Substitutions in a minibinder against a HEAT repeat domain-containing protein

The target was a HEAT repeat domain-containing protein from Enterobacteriaceae, modelled with this sequence: MEDRVLSRLIEMTNHSDAEVKAAAIEALGESAPKTERVISLLLEKSRHTSHVVKIAAAKALGKLSAR

The starting design was a minibinder of 78 residues: SPEKEFLKILVRFIVRVIKFKEKNKGNDSEEARKERKRLKKEAKKTYKKLKKLAKKMKNKKEAKEDLELFEDFVDSVL

Structure prediction before any mutation:
Amino acid sequence: MEDRVLSRLIEMTNHSDAEVKAAAIEALGESAPKTERVISLLLEKSRHTSHVVKIAAAKALGKLSAR
Amino acid sequence: SPEKEFLKILVRFIVRVIKFKEKNKGNDSEEARKERKRLKKEAKKTYKKLKKLAKKMKNKKEAKEDLELFEDFVDSVL
């Protein structure tokens, strides 16, 4: 994954809209490198107050782990 | 909202391009060439859609930067 794309996806996980956050989180699970940065970010988002964000983070961790 | 729709479309198409690259790494089969051609056509349509949404967005600078990112990334892969 290109560094500019990865950086933008990570930035979007902090968007004010929960659906935008969730889309970015799902994209990281589908395609991001399995680095400490990505894993730590997804673990943090798995504790998010928003249900849609938490579910996206859990799915992303599962997909990342299977790769 | 136009911003929400723009970002969701942007992210989803970027992921499709990344998956194409990973699936076809080092592969120049006829199937890969056909898929690449389809993705190129869809990328043009997606870019036009993103441009239309960008006109409705409040943050014009961010929209412009995202459109440039999309074009640069898609051109680098496809």

All structures and binding outcomes described here were predicted by computer, and none was measured.

The first round introduced L7I/I14K into helix 1 of the starting design, the initial parent. Binder L7 had rested against target M12 and V20, while I14 had only grazed target V5. Predicted affinity was far lower. The variant could not be placed reliably on the target, so its contacts offered no way to tell whether the branched isoleucine or the new charge was responsible.

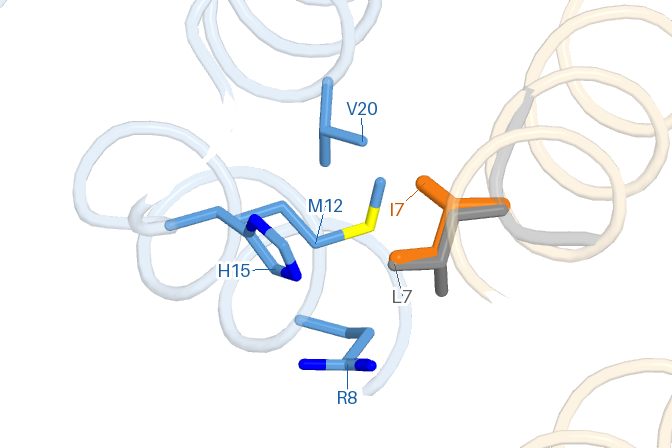
L7I is overlaid on the parent's pose beside target R8, M12, H15 and V20, with the old side chain in gray, the new one in orange and target residues in blue. Each close-up shows one of several predicted models, with close polar atoms joined by dashes; the text follows the consensus of the predictions, so the two can differ.

Round two, L7G/I18A, removed the same leucine side chain and shortened I18, which had lain against target M1 and S31. Predicted affinity was about unchanged, and the parent was retained. Both small residues kept only faint contact with their former partners, but binder L10 now met target M12, and binder V11 reached target A23. Neighbouring side chains may have compensated for the leucine, or a benefit from A18 may have masked its loss.

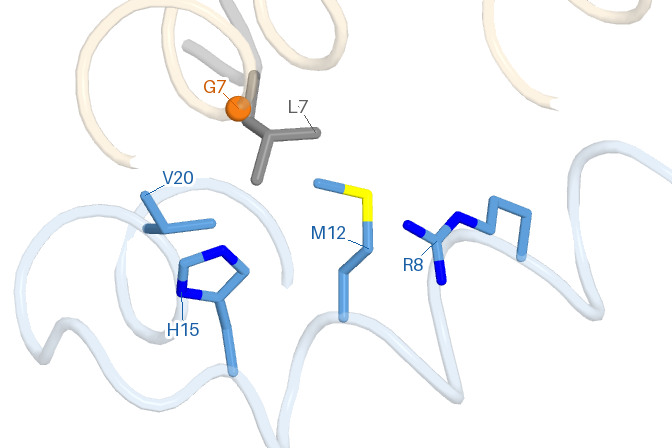
L7G is shown with target R8, M12, H15 and V20.

In round three, I18A/E62Q paired that truncation near target M1 and S31 with a change in helix 3, where E62 had formed a salt bridge with target R8. The modelled interaction became stronger, and this variant became the parent. Q62 still lay along target R8 without the charge pairing, A18 made little contact, and binder L69 gained target V5. These contacts did not readily explain the gain, and neither substitution was tested alone.

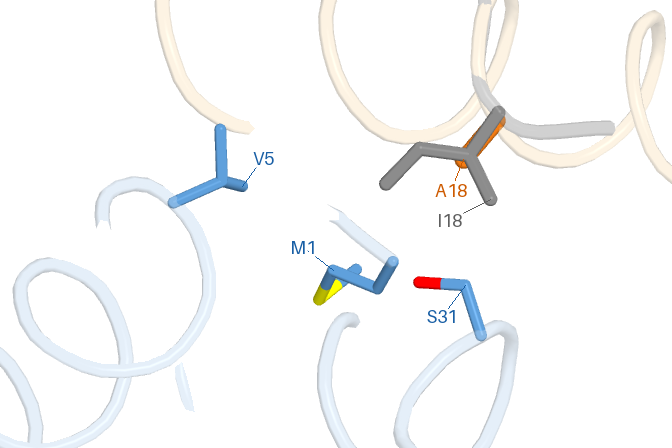
I18A is shown with target M1, V5 and S31.

Round four tested L7N/V11I/K19D/E68H. Binder L7 had contacted target M12 and V20, V11 had touched target L9 and M12, and K19 had paired with target E30; E68 had no steady partner. Predicted affinity fell sharply. N7 made a hydrogen bond to target H15, I11 additionally reached target A23 and A24, and D19 bonded to target S31 but sat near the like charge of target E30. That repulsion, or the cost of burying a polar amide, may have outweighed the added contacts.

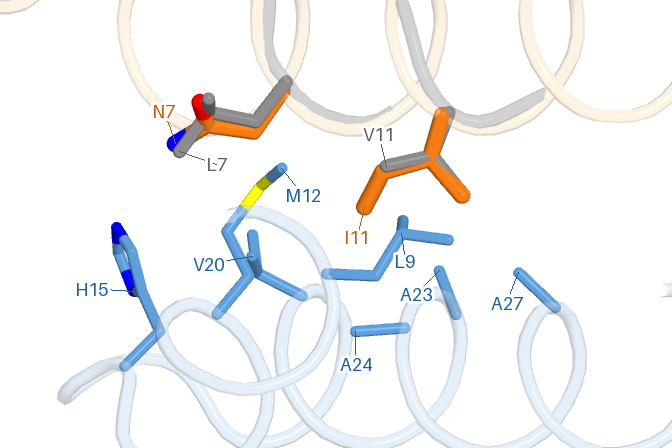
L7N/V11I is shown with target L9, M12, H15, V20, A23 and A24.

L7F/F73G, in round five, enlarged the leucine beside target M12 and V20 and removed a helix 3 ring that had covered target E2 and V5. The result was a much weaker modelled interaction. F7 extended to target A24, G73 made no steady contact, and binder E3 lost its hydrogen bond to target H15. Crowding at position 7 and lost packing at position 73 were both plausible causes.

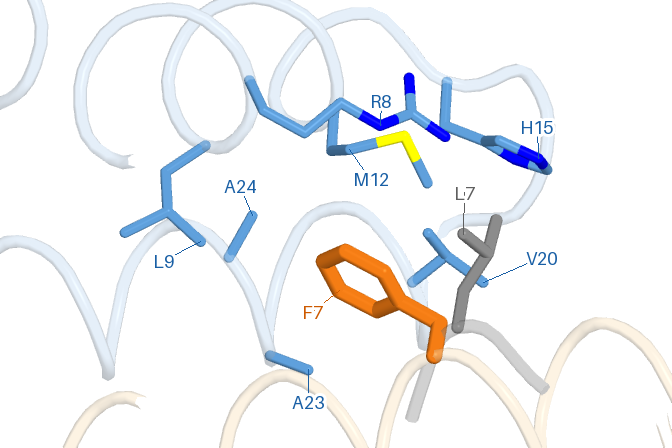
L7F is shown among target M12, H15, V20 and A24.

Round six made E3H/L7Y, replacing the glutamate bonded to target H15 and the leucine against target M12 and V20. Predicted affinity was far below the parent's. Y7 kept the leucine's partners, but H3 settled against target D17 and V20, and binder K4 lost its contacts with both, including the salt bridge to the aspartate. The new rings may have disrupted the fit at the start of helix 1.

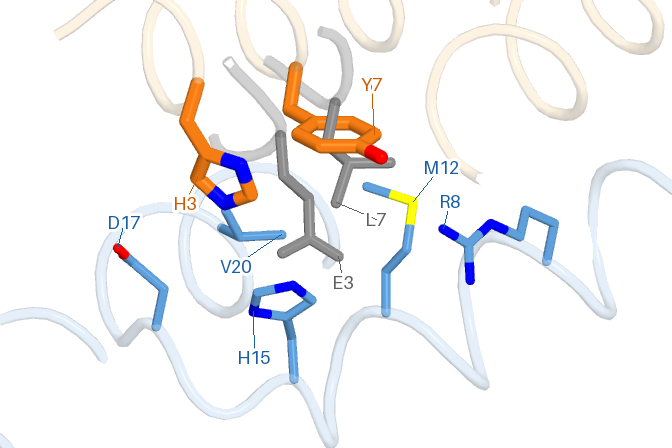
E3H/L7Y is shown with target M12, H15, D17 and V20.

The seventh round combined E3M/D66E/L69M/F73L. In the parent, E3 had bonded to target H15 and D66 had paired with target R8, while L69 had nestled among target R4, V5 and R8, and F73 against target E2 and V5. The modelled interaction weakened greatly. E66 preserved the salt bridge, but M3 and L73 had no stable partners and M69 no longer reached target R4. Thinner contact at both ends of the interface probably contributed.

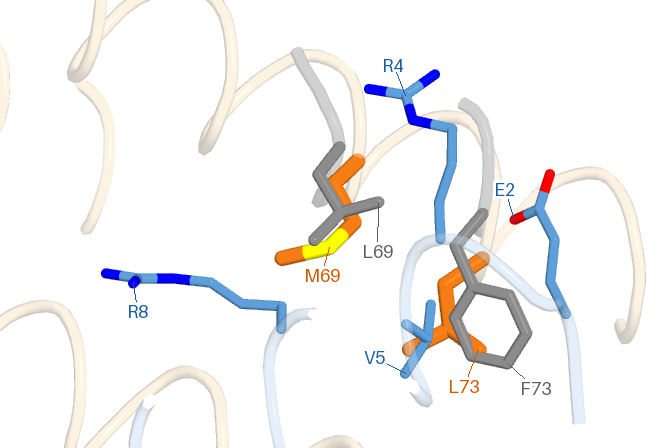
L69M/F73L is shown with target E2, R4, V5 and R8.

Round eight introduced V15F/K19R into helix 1, where V15 had met target A27 and E30, and K19 had paired with that same glutamate. Predicted affinity dropped steeply. F15 added contact with target E26, and R19 kept the salt bridge but lay close to the positive target K63. Distant contacts, including that of binder E3 with target H15, disappeared, suggesting that the larger side chains disturbed how the helix was seated.

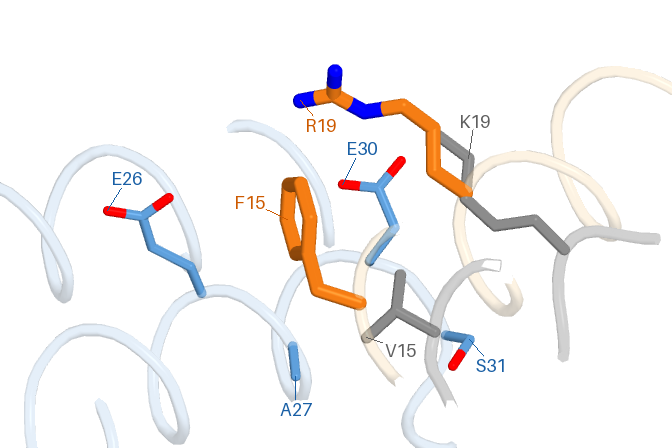
V15F/K19R is shown with target E26, A27, E30 and S31.

In round nine the substitutions were V11E/I14E/L69V/F73Y. Binder V11 had touched target L9 and M12, I14 had brushed target V5, and L69 and F73 had together covered target E2, R4, V5 and R8. The modelled interaction was far weaker. No dependable arrangement of the complex emerged to explain this, although carboxylates facing a nonpolar patch would be expected to pay heavily for shedding water.

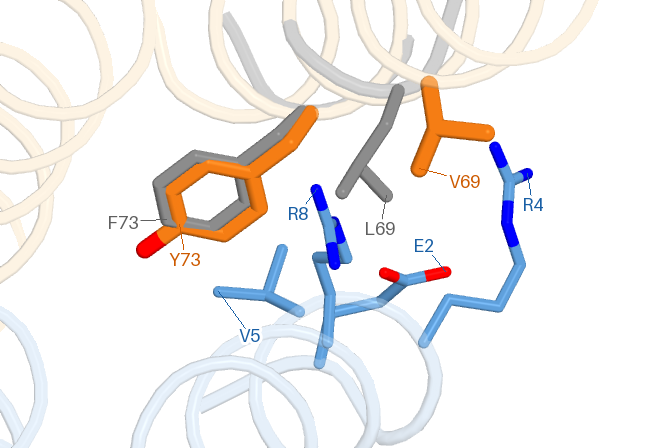
L69V/F73Y is overlaid on the parent's pose beside target E2, R4, V5 and R8.

Round ten tried E3L/L7A/D72S/F73L. The target partners had been H15 for binder E3, M12 and V20 for L7, R4 through a salt bridge for D72, and E2 and V5 for F73. Predicted affinity came out lower. L3 leaned on target H15, A7 retained only target V20, S72 made a hydrogen bond to target R4, and L73 scarcely reached target V5. New packing of binder I14 against target V5 and L9 may have cushioned these losses.

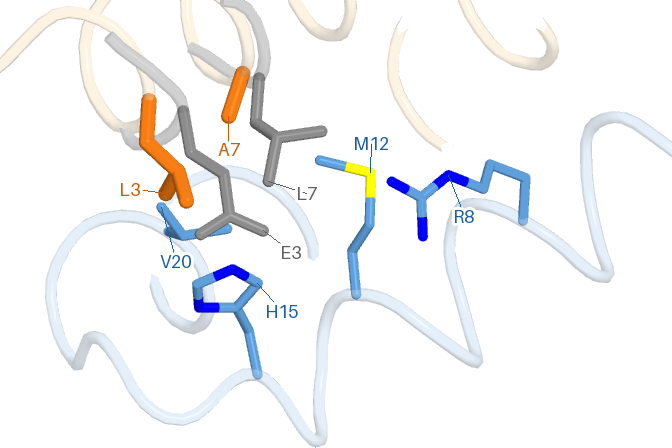
E3L/L7A is shown with target R8, M12, H15 and V20.

L69Y/D72Y followed in round eleven, exchanging the leucine among target R4, V5 and R8 and the aspartate paired with target R4. A large fall in predicted affinity resulted. Y69 touched both arginines but missed target V5, while Y72 lay against target E2 and R4 without a salt bridge. Aromatic bulk was apparently a poor replacement for a fitted aliphatic side chain and a complementary charge.

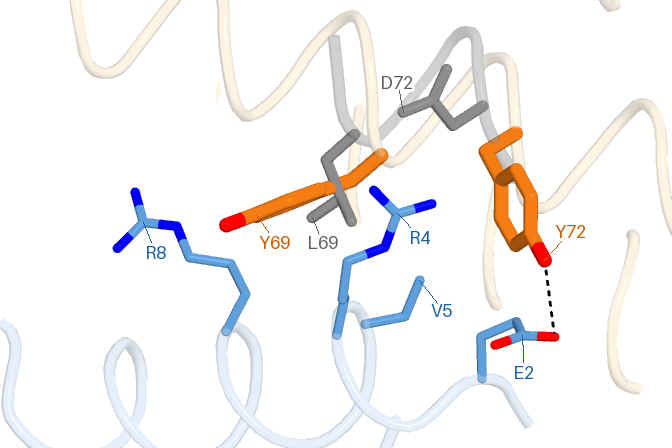
L69Y/D72Y is shown with target E2, R4, V5 and R8.

Round twelve applied E3L/K4R/A18R/D66S. Binder E3 had bonded to target H15, K4 had formed salt bridges with target D17 and E19, A18 had skimmed target M1 and S31, and D66 had paired with target R8. The modelled interaction became much weaker. The binder shifted, with its L3 meeting target V20 and its R4 pairing with target E26. R18 bonded to the backbone of target S31 but approached the like charge of target R67, and S66 had no steady partner. Losing the original charge pairs probably allowed a less favourable placement.

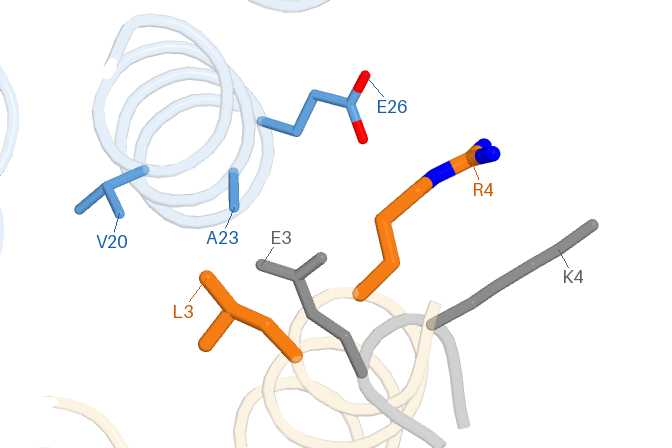
E3L/K4R is shown with target V20, A23 and E26, with the parent binder overlaid on the new pose.

The thirteenth round made E3H/K4Y/K8R/V11I. Both binder lysines had paired with target E19, and K4 also with target D17, while E3 had bonded to target H15 and V11 had met target L9 and M12. Predicted affinity was much lower. H3 kept a hydrogen bond to target H15 and I11 added target A23, but Y4 merely rested on target E19 and V20, and R8 of the binder found no steady contact. The lost salt bridges were a likely cause, though the larger isoleucine could not be excluded.

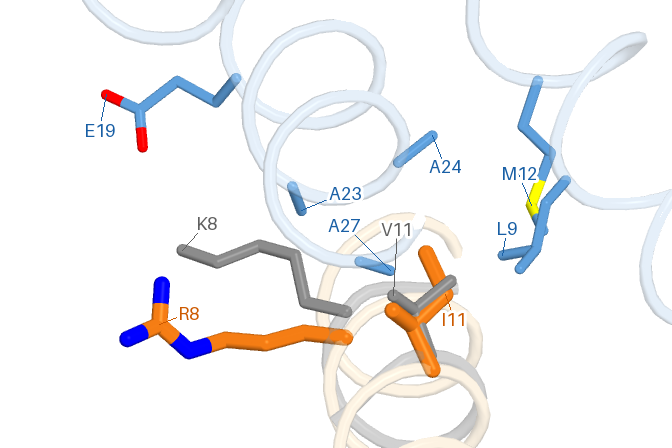
K8R/V11I is shown with target L9, M12, E19 and A23.

Round fourteen tested K8L/K25P/F73H/S76K. Binder K8 had paired with target E19 and F73 had covered target E2 and V5, whereas K25, in a loop, and S76, in helix 3, had no steady target contact. Predicted affinity was higher, and the variant became the new parent. L8 traded the salt bridge for nonpolar contact with target V20, and H73 stayed against target V5 while forming a hydrogen bond to target E2. K76 only grazed that glutamate, and P25 had no stable partner. Histidine may have suited its mixed surroundings by offering both a flat ring and a polar group, but no single substitution could be credited.

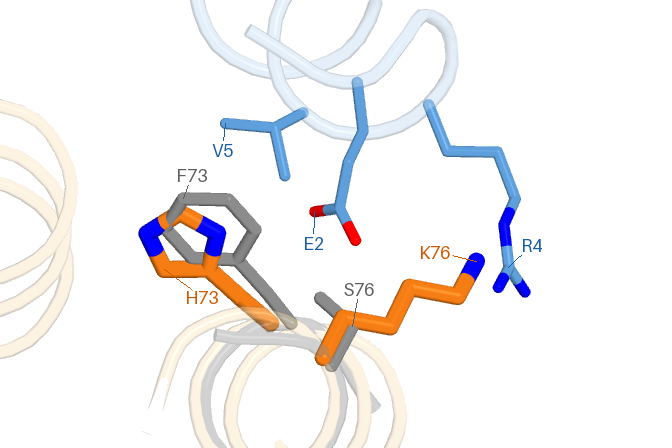
F73H/S76K is shown with target E2, R4 and V5.

In round fifteen, L7V/Q62E shortened the leucine, which in this parent touched target M12, H15 and V20, and restored glutamate where Q62 had lain along target R8. The modelled interaction weakened sharply. E62 regained its salt bridge, but V7 did not reach target H15, and binder E3 lost its bond to that histidine. Since glycine had been tolerated at position 7, reduced size alone seemed an insufficient explanation. Valine's branching near the helix backbone, or the return of the charge at position 62, may have mattered.

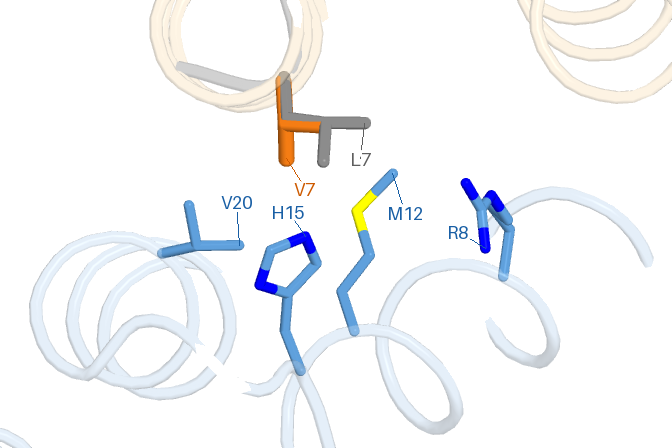
L7V is shown with target R8, M12, H15 and V20.

Round sixteen introduced A18I/K19R/L69R/H73L. Binder A18 had lightly touched target M1 and S31, K19 had paired with target E30, L69 had sat among target R4, V5 and R8, and H73 had engaged target E2 and V5. Predicted affinity was lower than the parent's. I18 recovered closer contact and R19 kept the salt bridge, but R69 brought positive charge beside target R4 and R8, and L73 only brushed target E2. Repulsion and the loss of the histidine's contacts were the likeliest reasons.

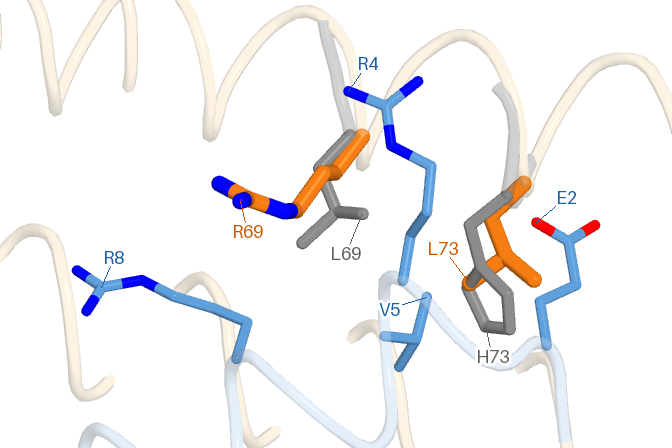
L69R/H73L is shown with target E2, R4, V5 and R8.

The best design overall came from round fourteen and carried K8L/I18A/K25P/E62Q/F73H/S76K. It had a confidently modelled interface and higher predicted affinity than the starting design, and its sequence was: SPEKEFLLILVRFIVRVAKFKEKNPGNDSEEARKERKRLKKEAKKTYKKLKKLAKKMKNKKQAKEDLELFEDHVDKVL

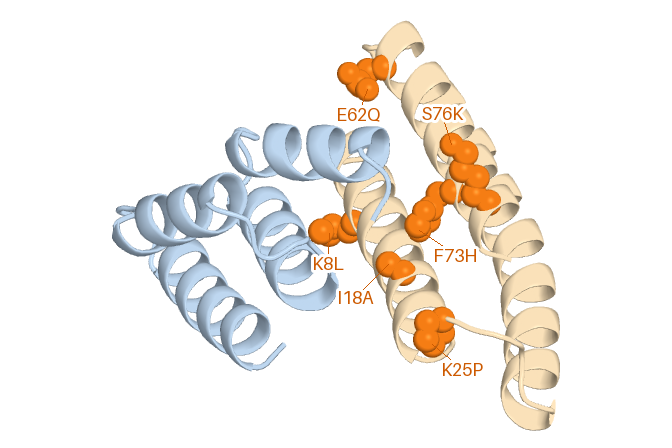
The whole final complex is shown with the target in pale blue, the binder in pale orange and the side chains that differ from the start as orange spheres.

The predictions favoured a binder with compact nonpolar contacts flanked by complementary charges, although each preference was inferred from substitutions made in groups. On helix 1, this meant leucines at positions 7 and 8 and valines at 11 and 15, covering target L9, M12, V20, A23 and A27. Around them, binder E3 bonded to target H15, K4 paired with target D17 and E19, and K19 with target E30, while alanine sufficed at position 18. On helix 3, the favoured arrangement set Q62 and acidic D66 against target R8, acidic D72 against target R4, L69 between those arginines and on target V5, and H73 beside target E2 and V5.

The predictions disfavoured variants with aromatic, beta-branched or polar residues at binder position 7, charges at 11 or 14, or extra bulk at 11 or 15. They also went against designs that gave up the salt bridges of binder K4, D66 or D72, replaced L69, removed the ring at position 73, or placed an acid beside target E30 or an arginine between target R4 and R8.